Biochemist: How does a nanobody grip a site where a few hydrophobic side chains sit among so many carboxylates? The target is a carrier domain-containing protein from Actinomycetota.

Target sequence: MSNVLTDHTIKTLLVAVGADPAIETTDFDASFEDLDLDSLARAEFAARVREATGVDVEDRLDPTVTPSAVRRMVLDQLSTVDG

Starting nanobody: QVQLVESGGGLVQAGGSLRLSCAVSGRGIRIIHAGWFRQAPGKEREFVAGILWDDGSTYVADSAKGRFTISRDNAKNSVYLQMDSLKPEDTALYYCAARVRYYDDDSGREVYREYWGQGTQVTVSS

Folding the sequences together gives this model.
Amino acid sequence: MSNVLTDHTIKTLLVAVGADPAIETTDFDASFEDLDLDSLARAEFAARVREATGVDVEDRLDPTVTPSAVRRMVLDQLSTVDG
Amino acid sequence: QVQLVESGGGLVQAGGSLRLSCAVSGRGIRIIHAGWFRQAPGKEREFVAGILWDDGSTYVADSAKGRFTISRDNAKNSVYLQMDSLKPEDTALYYCAARVRYYDDDSGREVYREYWGQGTQVTVSS
Repeated sequence: MSNVLTDHTIKTLLVAVGADPAIETTDFDASFEDLDLDSLARAEFAARVREATGVDVEDRLDPTVTPSAVRRMVLDQLSTVDG
Repeated sequence: QVQLVESGGGLVQAGGSLRLSCAVSGRGIRIIHAGWFRQAPGKEREFVAGILWDDGSTYVADSAKGRFTISRDNAKNSVYLQMDSLKPEDTALYYCAARVRYYDDDSGREVYREYWGQGTQVTVSS
């Protein structure tokens, strides 16, 4: 639970969908638009997040969302399952 | 400079199969990832399938899982969508999209850009 979407996992996914390999964790607060990651990259990122976590965030990924926000969405969703 | 050309669409009876092709052309390009989207009239565009070029891993949307298969040919810079067991609800305009890396003469640097094809129509009749 606590190690879902680690910084390493997020960076790996961002690079896999075309982000600069030199990105730093401070870049996780930049929007997908600022990272120059367009609709295909966002769809693929969301698909891989779903495969890794079981949480589907695709409907919530507009260009202004950040990778940090995606992690919060996933963690929030997973915390509601602990009933 | 970079062009995506879809082909393979057409009219097919329900239960039939089609294979869509997308050729990505351009000098010195390297595909990062590619995928297929579709849009039926009056509906929102839907991500159907994607493939990461680095490790070849794939994704297929739940609506198509078990029926559609995405694949690639690295030597031809091409991506394919094999569509089996087609249903009338698969009727849509199918777009190929790819993010590519290439040397941009105007800026003098390598750039990453997303390109889309013009779309190929798939019509499934009952």

Structural biologist: It has to cover the nonpolar surface without stranding the charges. On the target, a helix presents L40, A43 and A47, with D36, D38, E44 and E51 around them. Initially, binder H33, F37 and F47 lie against that helix, while CDR3 meets the loop before it. Numbering is sequential along each chain, not an antibody scheme. Every structure here, and every gain, loss or tie, is computed rather than measured.

Biochemist: Each mutant alters the parent, the best nanobody so far. What does G35Y do in CDR1?

Structural biologist: Predicted affinity falls. G35 only grazes target L40, and with tyrosine there the complex cannot be modelled reliably. The ring probably needs space that the target occupies.

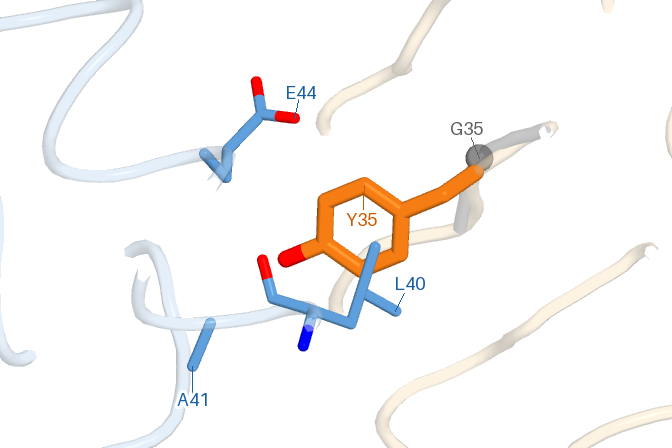
G35Y is overlaid on the parent's pose near target L40, A41 and E44, with the old residue gray, the new one orange and the target's residues blue. Here and below, any dashes link polar atoms that lie close in one sampled model; a bond that most other predictions lack is treated as absent in the text.

Biochemist: How about W53I in CDR2, with R101K and D106S in CDR3?

Structural biologist: This mutant scores level with the parent. None of these positions touches the target consistently, before or after, which may be why losing an aromatic ring and a negative charge matters so little. The parent stays.

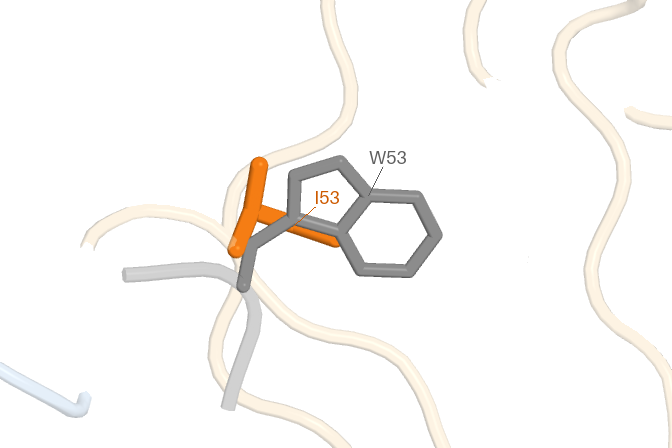
W53I is shown with no target residue close enough to draw.

Biochemist: And A34G in CDR1, with L52F and S57Y in CDR2?

Structural biologist: That is a poorer predicted binder. In the parent, A34 brushes target L40, L52 rests against target A16, E44 and R48, and S57 hydrogen-bonds to R48. The mutant has no dependable pose. The new rings could crowd that edge, or glycine could loosen CDR1, but the effects can't be separated.

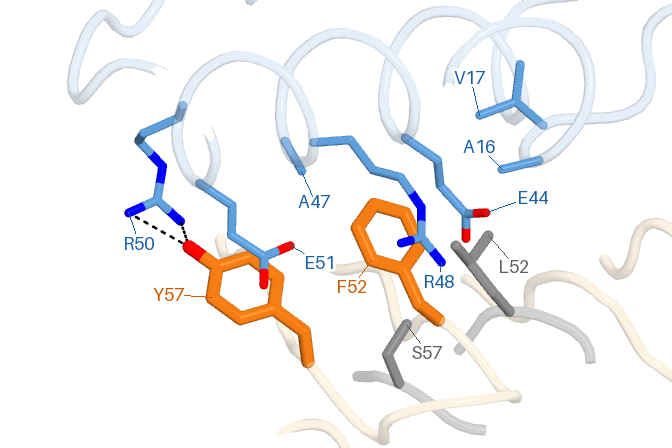
L52F and S57Y are shown near target A16, V17, E44, R48 and E51.

Biochemist: What about T58I in CDR2, plus A97Q and R99W in CDR3?

Structural biologist: Together they are predicted to destabilize the complex. Binder T58 skims target R48 and E51, A97 sits against L40, and R99 hydrogen-bonds to the backbone of G18 and D36. The mutant's placement is uncertain. Plausibly, glutamine is too large and polar beside the leucine, and tryptophan replaces arginine poorly at an acidic loop.

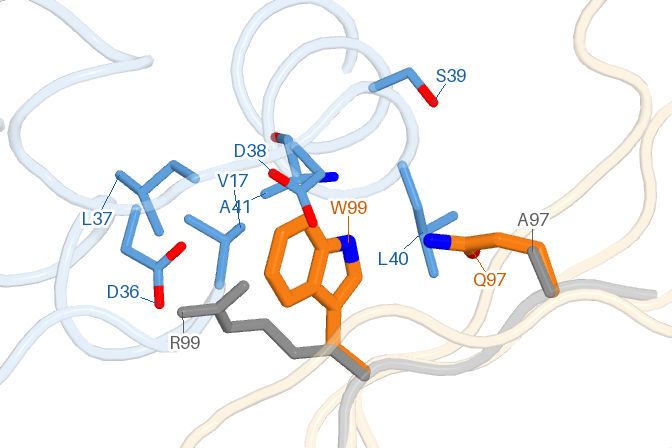
R99W and A97Q are overlaid on the parent's pose near target D36, D38 and L40.

Biochemist: Suppose L52F comes with Y59K, also in CDR2, and R99Y.

Structural biologist: Predicted affinity is lower, and no convincing pose emerges. Binder Y59 normally covers target A47 and E51. Lysine might pair with the glutamate, but it lacks that flat packing face. With the contacts of L52 and R99 also at stake, no single mutation can be blamed.

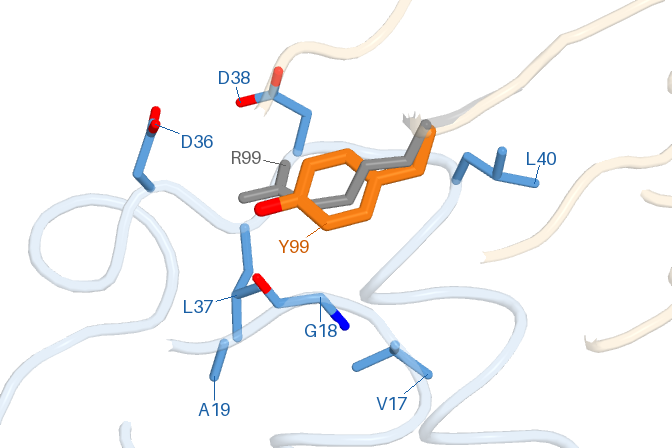
R99Y is overlaid on the parent's pose near target G18, D36 and D38.

Biochemist: What happens with G50P and T58D in CDR2, together with A97S?

Structural biologist: The mutant scores below the parent. Binder G50 and T58 only skirt the target, near E44, R48 and E51, while A97 meets L40. I have no trustworthy pose, so these are guesses: proline may distort the strand, aspartate adds charge near E51, and serine puts a hydroxyl beside a leucine.

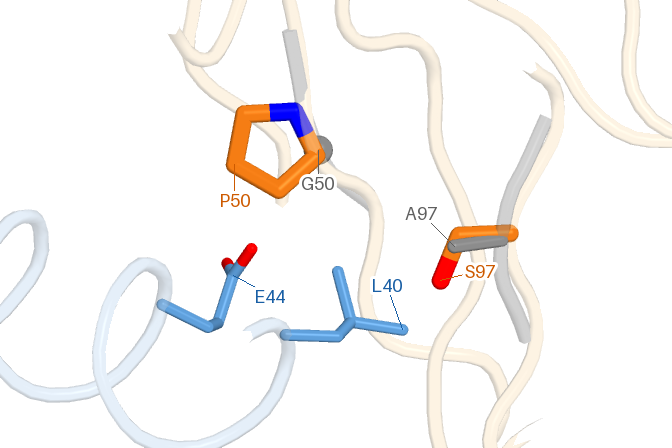
G50P and A97S are overlaid on the parent's pose near target L40 and E44.

Biochemist: And D106S by itself?

Structural biologist: Predicted affinity is essentially unchanged. Neither aspartate nor serine makes lasting contact from this part of CDR3. Removing a negative charge might seem useful against an acidic target, but this one is probably too remote. It isn't kept.

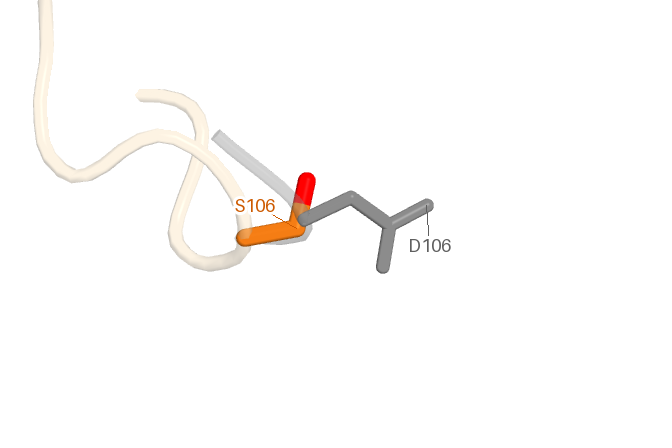
D106S is shown with no target residue within drawing range.

Biochemist: How do L52F, S57G and R99Q fare together?

Structural biologist: Predicted affinity drops, and the binding geometry is unresolved. Glycine removes the hydroxyl of S57 near target R48, and glutamine removes the charge of R99 near D36. Phenylalanine may fit badly where leucine lay against A16, but L52F has only appeared alongside other mutations, so its share is unknown.

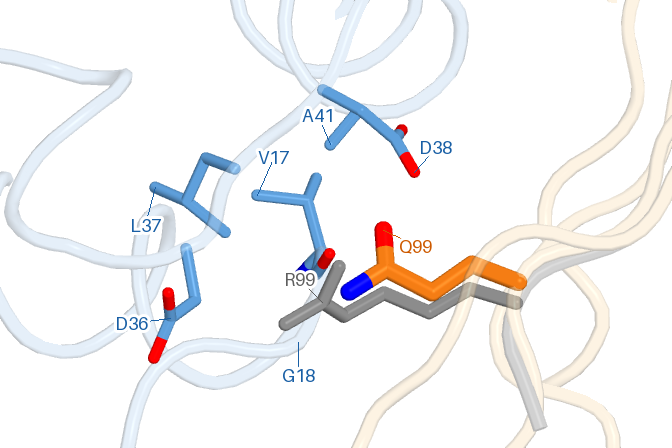
R99Q is shown near target G18, D36 and D38.

Biochemist: What do D55I and T58S in CDR2 do, along with R101K?

Structural biologist: That mutant scores far above the parent and replaces it. The mutated residues' contacts don't explain this: positions 55 and 101 stay clear of the target, and S58 merely brushes R48. The differences lie elsewhere. Binder H33 gains a hydrogen bond to target E44, F47 reaches L40, and Y59 settles against E44. Meanwhile L52 leaves target E44 and R48, and S57 loses its backbone hydrogen bond to R48. CDR2 may be seating differently, but no one mutation can take the credit.

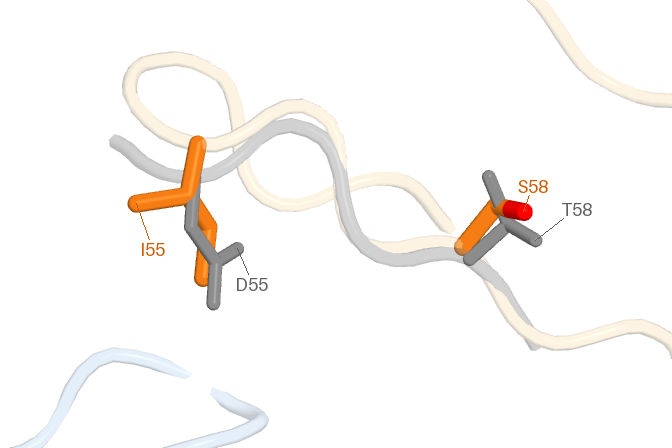
T58S and D55I are shown with the old binder overlaid on the new pose and no target residue near enough to draw.

Biochemist: With those three carried forward, what does Y112K do in CDR3?

Structural biologist: Predicted affinity rises, making this the new parent. The tyrosine had no steady partner, whereas the lysine forms a salt bridge with target D36. Binder E114 also stops pressing against target D38, a like charge. The likeliest reason for the gain is a long, positive side chain placed within reach of the acidic loop.

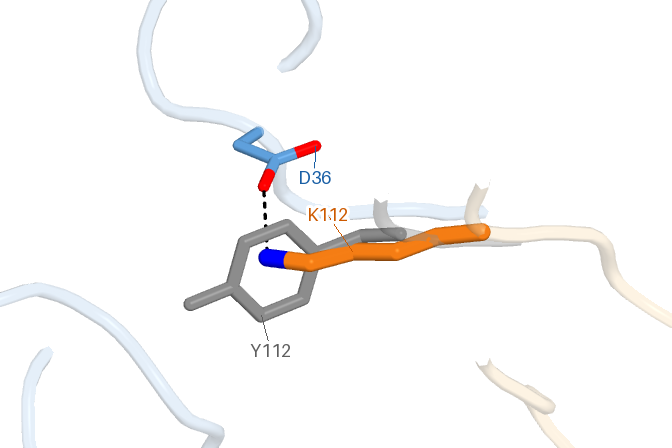
Y112K is shown beside target D36.

Biochemist: And E114D, two residues along?

Structural biologist: Predicted affinity is far lower. Aspartate keeps the glutamate's hydrogen bonds to the side chain and backbone of target S39, but now presses against D38. Binder F47 loses target L40 and A43, and H33 loses A41, while D62 gains a backbone hydrogen bond to E51. I infer that the shorter side chain holds S39 only by bringing like charges together and disturbing the hydrophobic packing.

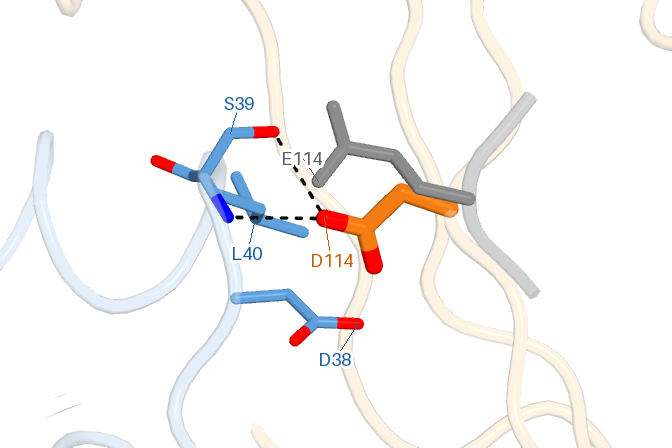
E114D is shown near target D38, S39 and L40.

Biochemist: What does G35A do?

Structural biologist: It is a poorer predicted binder. Alanine, like glycine, hardly touches target L40, yet the pose shifts. Binder H33 trades target A41 for A43 and loses its hydrogen bond to E44, F37 moves from A43 to S39, and L52 picks up A47. Taken with G35Y, this suggests that even a methyl group here displaces the helix.

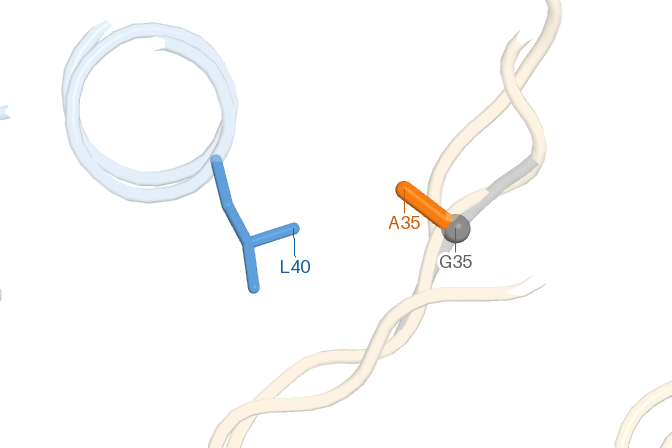
G35A is shown near target L40, with the old binder overlaid on the new pose.

Biochemist: And Y59F, which removes a hydroxyl?

Structural biologist: It scores about the same as the parent, which stays. Phenylalanine still lies across target E44, A47, R48 and E51, but the hydrogen bonds to E51 and the A47 backbone disappear. The ring seems to do most of the work, perhaps because water satisfies those polar groups about as well as the hydroxyl does.

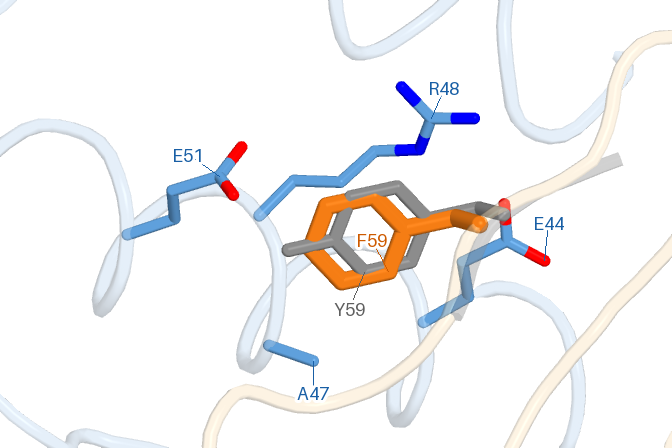
Y59F is shown against target E44, A47, R48 and E51.

Biochemist: How about G35E, L52R and S58A?

Structural biologist: They are predicted to destabilize the complex severely, and the mutant cannot be placed with confidence. In this parent, G35 lies by target L40, L52 rests on V17 and G18, and S58 skims R48. Glutamate and arginine would bring bulk and charge to nonpolar spots, a plausible but untested explanation.

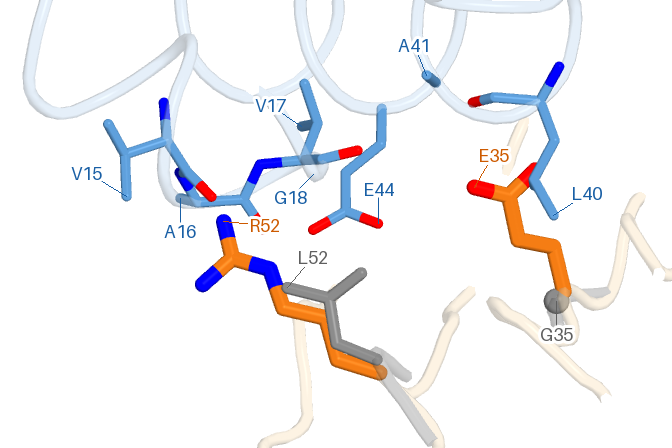
L52R and G35E are overlaid on the parent's pose near target V17, G18, L40 and E44.

Biochemist: What about G35H, with I51N in CDR2 and R99P?

Structural biologist: Predicted affinity falls sharply. Histidine does pack against target L40 and hydrogen-bond to E44, but binder H33 loses its own bond to E44, and F47 loses L40 and A43. Position 51 gives up its faint touch on E44. Proline forfeits the salt bridges R99 makes with target D36 and D38 in this parent, along with its hydrogen bond to the D36 backbone. Binder K112 picks up D38 and A97 meets L40, but the new contacts apparently don't repay the losses.

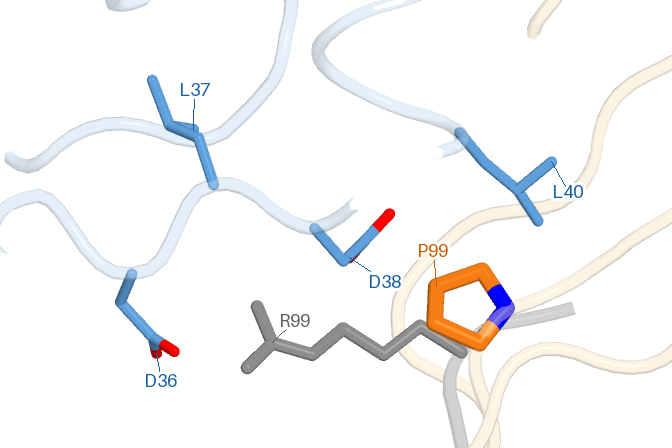
R99P is shown near target D36, D38 and L40.

Biochemist: And G50E and L52Y, with A98R in CDR3?

Structural biologist: This mutant scores far below the parent and has no credible pose. Binder G50 lies close to target E44, so glutamate could be repelled. Tyrosine may overfill the place of L52 against V17 and G18, and arginine puts a large cation where A98 grazed L40. Any of these could contribute.

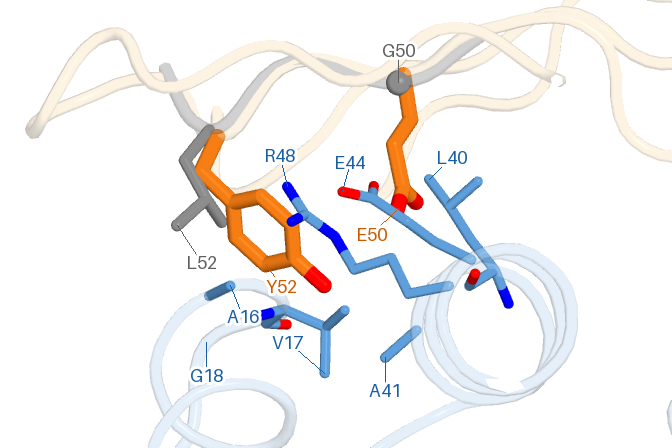
L52Y and G50E are overlaid on the parent's pose near target V17, G18 and E44.

Biochemist: Which design comes out best overall?

Structural biologist: The one carrying D55I, T58S, R101K and Y112K. Its predicted affinity is far higher than the starting design's, though the modelled interface is only moderately certain.

Final sequence: QVQLVESGGGLVQAGGSLRLSCAVSGRGIRIIHAGWFRQAPGKEREFVAGILWDIGSSYVADSAKGRFTISRDNAKNSVYLQMDSLKPEDTALYYCAARVKYYDDDSGREVKREYWGQGTQVTVSS

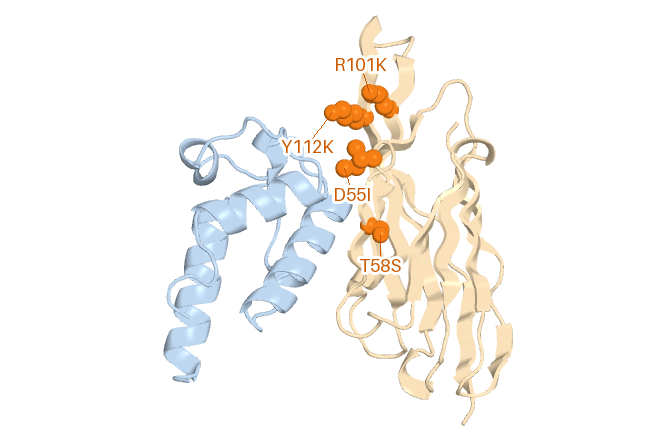
The final complex is shown with the target pale blue, the binder pale orange and the side chains that differ from the start as orange spheres.

Biochemist: So what does this target want from a binder?

Structural biologist: The predictions favor an aromatic cradle for its helix, with positive charge at the edges. Binder H33, F37 and F47 surround target L40, with H33 also hydrogen-bonding to E44, and glycine at 35 appears to leave the necessary room. Position 59 suits a ring across target A47 and E51, with the hydroxyl optional. Leucine at 52 covers V17 and G18.

At the acidic loop, they favor the long cations R99 and K112 facing target D36, with R99 also reaching D38, and glutamate at 114 to hold S39. Framework K65 pairs with target E51 at the other end.

Avoid adding a side chain at 35 or shortening E114. Replacing G50, L52, A97 or R99 also looks risky, although that evidence comes only from combined mutations.